# Refining a minibinder against a copper(I)-binding protein from Nitrosomonadales

Target sequence: MRYVIAIIMLFCATQAWAENVVVSDASARATAPGQESATIRLSITSKKEARLVAIVSPVAGAVEIHSMTHDKGVMKMRAIEFLQLPAGKMVKLGTSGNHLMLLNLKNPLKAGDNVPLTITVEFADKRKEKINVNVEVQSLSPSRNEHEHHTH

Starting binder sequence: DEIIETLKRTATIIIFDLYNNGASEEELQEAAYYIRRYAAAVSPKAFKAVDPILLYILRFLEEND

The predicted pose of the binder on its target:
């Protein structure tokens, strides 16, 4: 019994390290009424120097990486063509700087939905790797928690 | 397009002004809804330009609040 459990744990650990690119902490939020775009938060780590060159999803007309600048009280977003992935460094999307944007959504995103992404990464030797990620959609914003607070 | 850029700027100004005057998340989302409706009435192109801007602004305010 113990040997089987140990073998299963070892097997799972080796599978987790078989890929050059790992995506983690992926999430999205439900869309508000009338909203046809969405942000996705995720982290991506590549074992080797690489760049993210494409992202697609069947739920959207386009998926883009946007950088933000603040210029004289106006927020400006600029689509960037690719995202550098330094070897061994975690790159975060959706917490400052660069954002992953779903554009022209075919349908609203609802809490509990799943958003499939296919991410294409290109390495220095021009080889490409595709990573399929399933992103869970969470509620648009925290609602008041009536069950944990006394209301009058 | 001059009209579209004006809409993006106006949307930004409206949302930041509401935020600076203490608008709640729900109030900001409601304002964004009506700005989207106005942009859609102008043109589909105007809506497609304004929609991601509003989303971005609201995420920015939430993360830097």

The site combines a target loop, P33 to S37, with strands bearing R29, H99 and the methionines M68, M75, M77 and M101. The binder meets it mainly through helix 3, where D51 hydrogen-bonds to the loop, L55, Y56 and F60 lie against the strands, and E62 pairs with target R29. Nothing here is measured: all structures and outcomes are computed predictions.

Each trial mutates the best design so far, called the reference. Mutations always belong to the binder.

## Trial 1: I57T and D65Q

By the model's reckoning, the I57T/D65Q variant binds more strongly than the starting design. Position 57 only grazes target M75 with either side chain, and terminal position 65 has no lasting target contact, so the contacts do not explain the gain. Both mutations enter the reference.

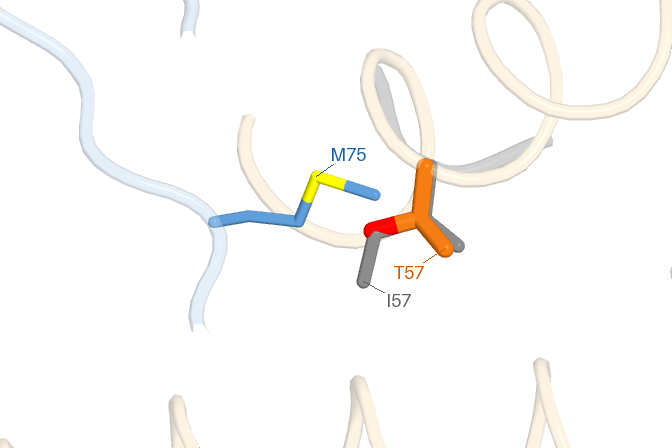
I57T beside target M75, with the old side chain gray, the new one orange and the target blue. These views use one predicted model apiece and draw its polar contacts as dashes; the text counts only contacts that most of the models share.

## Trial 2: F47W and E62F

For the binder carrying F47W and E62F, predicted association is strongly disfavored. In the reference, F47 rests against target E36, and E62 forms a salt bridge with target R29. The variant cannot be placed reliably. The bulkier tryptophan, the lost charge or both could be responsible, and neither mutation is kept.

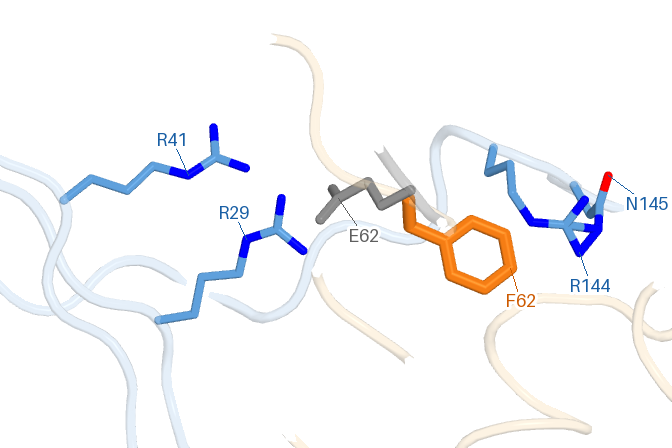
E62F laid onto the earlier pose, near target R29, R41, R144 and N145.

## Trial 3: R36I and Y56H

What R36I and Y56H do is sharply reduce predicted binding. On helix 2, I36 retains the arginine's contact with target G34 but loses Q35. H56 trades the tyrosine's hydrogen bonds to the backbone of target M68 and T69 for bonds to H66 and H99. A polar imidazole may suit the surrounding methionines poorly, although either mutation could cause the decline. The reference stands.

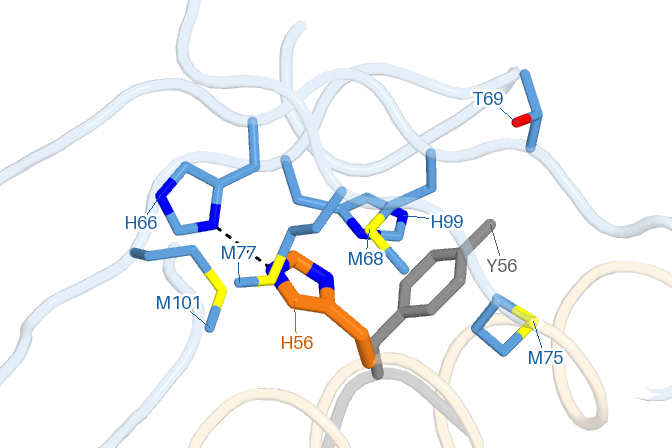
Y56H among target H66, M68, T69, M75, M77, H99 and M101.

## Trial 4: P52V and Y56M

With P52V and Y56M, predicted binding goes up. V52 keeps contact with target M77 but leaves L103. M56 gives up the tyrosine's hydrogen bonds and its contact with target M75, retains M68 and H99, and adds M77 and M101. Binder E63 also exchanges a salt bridge with target R41 for a hydrogen bond to H99. A flexible, nonpolar methionine plausibly fits this patch well, but its effect cannot be separated from that of replacing proline. Both mutations are carried forward.

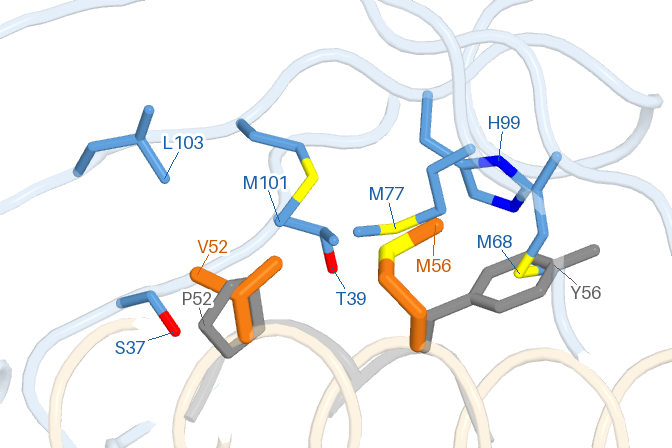
Y56M and P52V with target S37, T39, M68, M77, H99, M101 and L103.

## Trial 5: T10D

The model rates the T10D variant a weaker binder than the reference. Neither residue at this helix 1 position steadily touches the target, yet binder D51 loses contact with target Q35, and binder F60 with target M68. The effect seems indirect, perhaps because aspartate is a poor helix former. T10 stays.

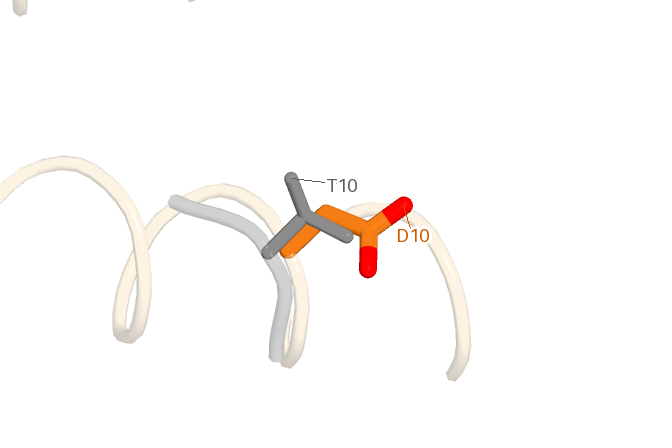
T10D, with no target residue close enough to draw.

## Trial 6: R59V

For the binder carrying R59V, modelled association is favored over the reference. R59, on helix 3, holds a positive charge near target R29 and R41, whereas the neutral valine just brushes target T39, M68 and H99. Since it adds little packing, relief of charge repulsion is the likely explanation. R59V joins the reference.

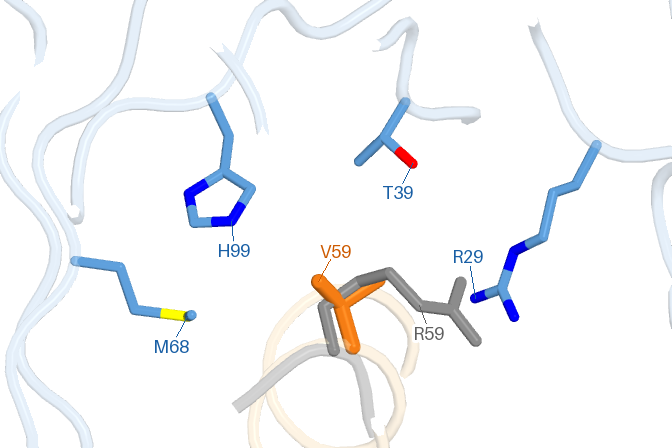
R59V near target R29, T39, M68 and H99.

## Trial 7: Y33L and D51Y

Together, Y33L and D51Y greatly reduce predicted binding. In the reference, Y33 on helix 2 lies against target P33, while D51 hydrogen-bonds to the backbone of target E36 and S37 and to the S37 side chain. The variant has no dependable pose. Losing this polar network is a plausible cause, though Y33L may contribute. Both are discarded.

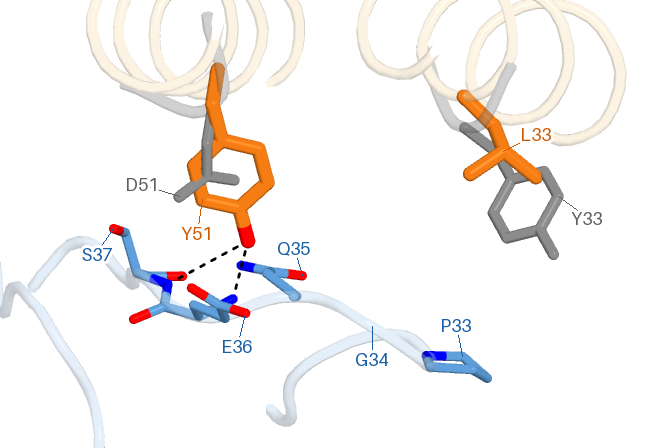
D51Y and Y33L beside target P33 to S37.

## Trial 8: F47D and E62A

With F47D and E62A, predicted binding falls steeply, and the binder's placement becomes uncertain. F47D puts an acid where a ring lay against the target's acidic E36, and E62A removes the partner of target R29. Either electrostatic change could be costly, and the reference is retained.

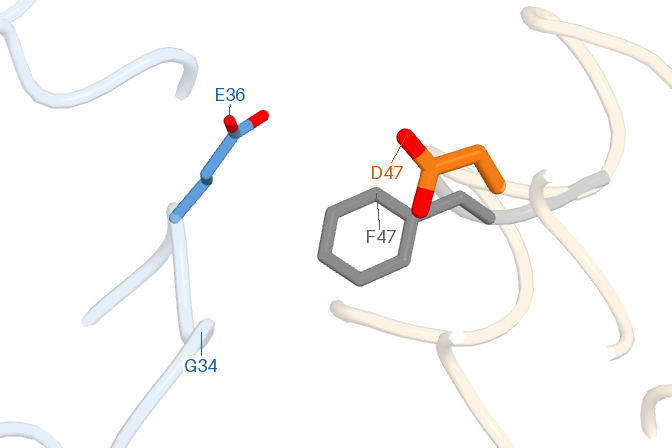
F47D near target G34 and E36.

## Trial 9: K8M

By the model's estimate, the K8M variant binds about as well as the reference. Neither lysine nor methionine at this helix 1 position holds a target contact, which may be why losing the charge matters little. K8 stays.

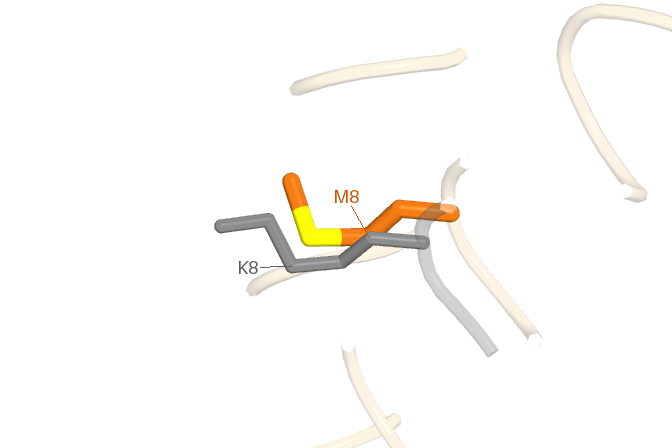
K8M, with no target residue within drawing range.

## Trial 10: A41E

For the binder carrying A41E, computed association is on par with the reference. Position 41, on helix 2, lacks a persistent target contact before and after, so the new carboxylate apparently finds no partner there. It is not adopted.

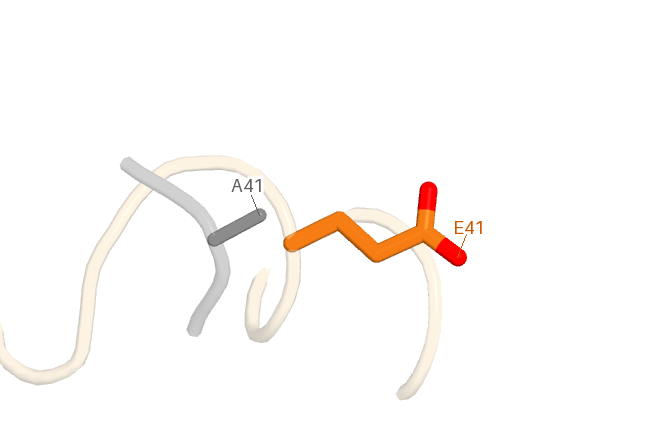
A41E, with no target residue near enough to show.

## Trial 11: I13D and F60Y

I13D and F60Y essentially leave predicted binding as it was. D13, on helix 1, gains a glancing contact with target G73. Y60 preserves the phenylalanine's packing against target M68, H70 and M75 and adds a hydrogen bond to H70. That bond may merely repay the cost of taking the hydroxyl out of water. Neither mutation is kept.

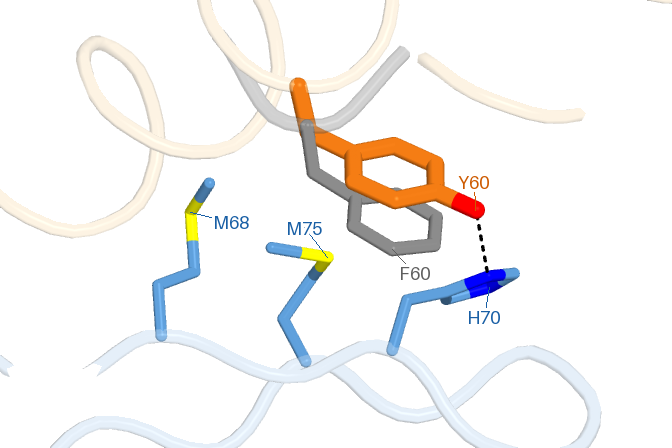
F60Y against target M68, H70 and M75.

## Trial 12: I53T and F60Y

With I53T and F60Y, predicted binding stays about level. I53 packs against target M75, whereas the smaller, more polar threonine only skims M77. Y60 again bonds to target H70. The mutations may each be neutral or may offset one another. The reference is unchanged.

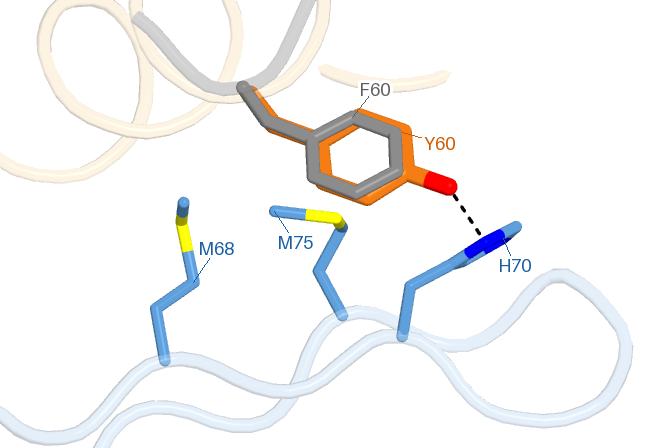
F60Y beside target M68, H70 and M75.

## Trial 13: L55F and E62F

The model judges the L55F/E62F variant a far weaker binder and finds no reliable arrangement for it. L55 nestles among target S37, A38, T39 and M101, where a rigid ring may not fit. However, E62F also removes the salt bridge to target R29, so the cause is unresolved. Both are dropped.

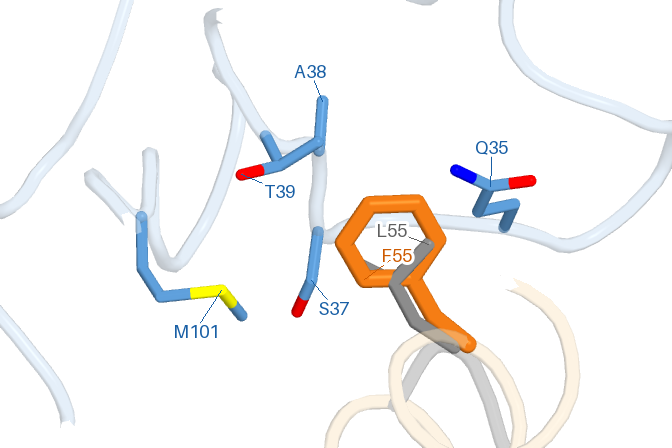
L55F among target Q35, S37, A38, T39 and M101.

## Trial 14: D51Y

For the binder carrying D51Y alone, predicted association is strongly disfavored, with no well-defined pose. This mutation thus suffices for a loss like that in trial 7, leaving the effect of Y33L unknown. A bulky phenol presumably cannot reproduce the compact carboxylate's hydrogen bonds to target E36 and S37. D51 stays.

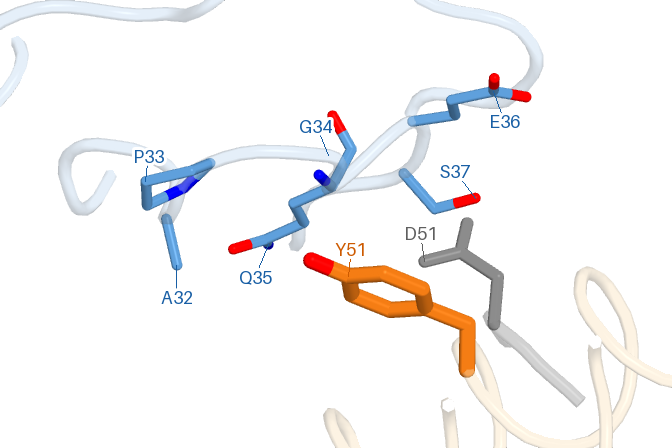
D51Y beside target A32 to S37.

## Trial 15: I14T and F60Y

The net effect of I14T and F60Y is to leave predicted binding much as it was. Position 14, on helix 1, has no steady target partner with either residue. The bond from Y60 to target H70 recurs, again without evident benefit. Neither mutation is carried forward.

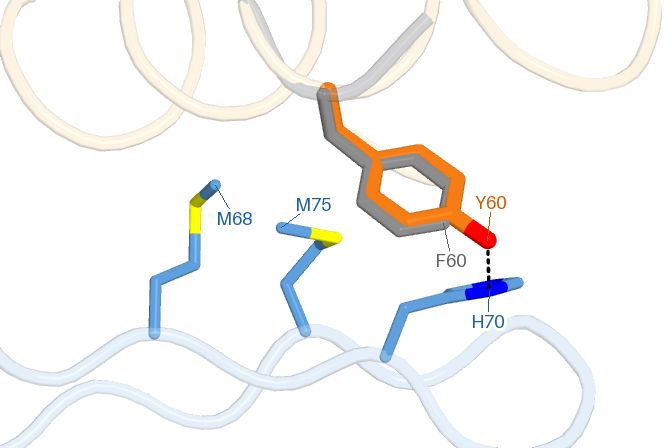
F60Y with target M68, H70 and M75.

## Trial 16: E26S and F60Y

With E26S and F60Y, computed binding holds roughly steady. Position 26, on helix 2, stays out of lasting contact, and Y60 packs and bonds as before. Similar results with different companion mutations suggest that tyrosine and phenylalanine are interchangeable here. The reference stands.

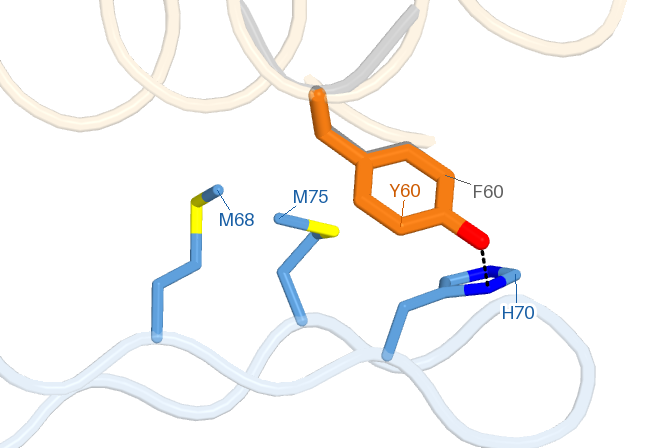
F60Y next to target M68, H70 and M75.

## Trial 17: E26Q and D51E

By the model's reckoning, the E26Q/D51E variant is a far weaker binder. Position 26 still makes no steady target contact. E51 keeps the hydrogen bonds to target E36 and S37 and adds packing against Q35 and S37, while binder R36 gains contacts with target P33 and G34. These contacts do not explain the loss. The longer glutamate may bond only under strain, but it is not tested alone. Both mutations are rejected.

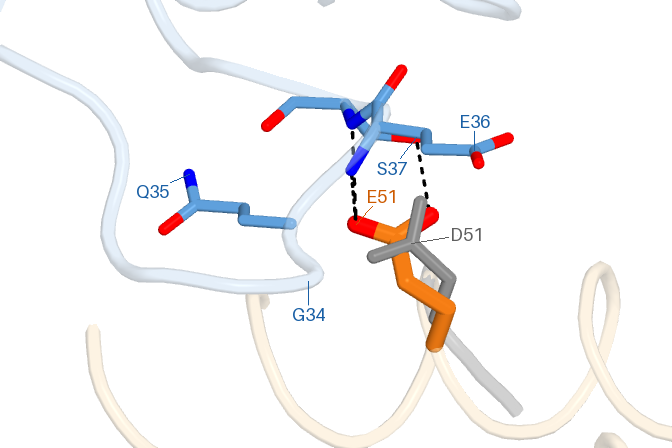
D51E beside target G34, Q35, E36 and S37.

## What the target wants from a binder

The best design is the reference from trial 6, carrying P52V, Y56M, I57T, R59V and D65Q. It is predicted to bind far better than the starting design, with a confidently modelled interface.

Final binder sequence: DEIIETLKRTATIIIFDLYNNGASEEELQEAAYYIRRYAAAVSPKAFKAVDVILLMTLVFLEENQ

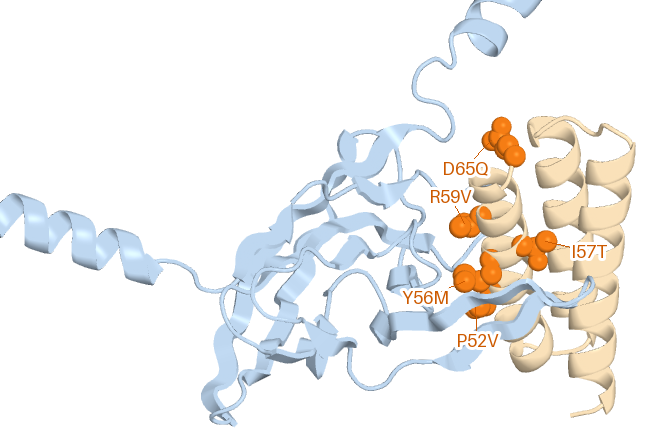
The final complex, with the target pale blue, the binder pale orange and side chains that differ from the start as orange spheres.

The predictions favor a helix 3 with a nonpolar center and acidic flanks. At one end, the short carboxylate of D51 holds the target loop. At the other, E62 pairs with target R29, and E63 bonds to target H99. Between them, V52, I53, L55, M56 and either phenylalanine or tyrosine at 60 cover the target's methionines, helped by F16. Binder Y33, R36 and F47 pack along the loop. At 59, neutral valine is favored over an arginine facing the target's own arginines.

The predictions argue against tyrosine at 51, probably glutamate there too, and aspartate at 10. Replacing F47, L55 or E62, or introducing R36I or Y56H, also appears risky, although that evidence comes only from paired mutations.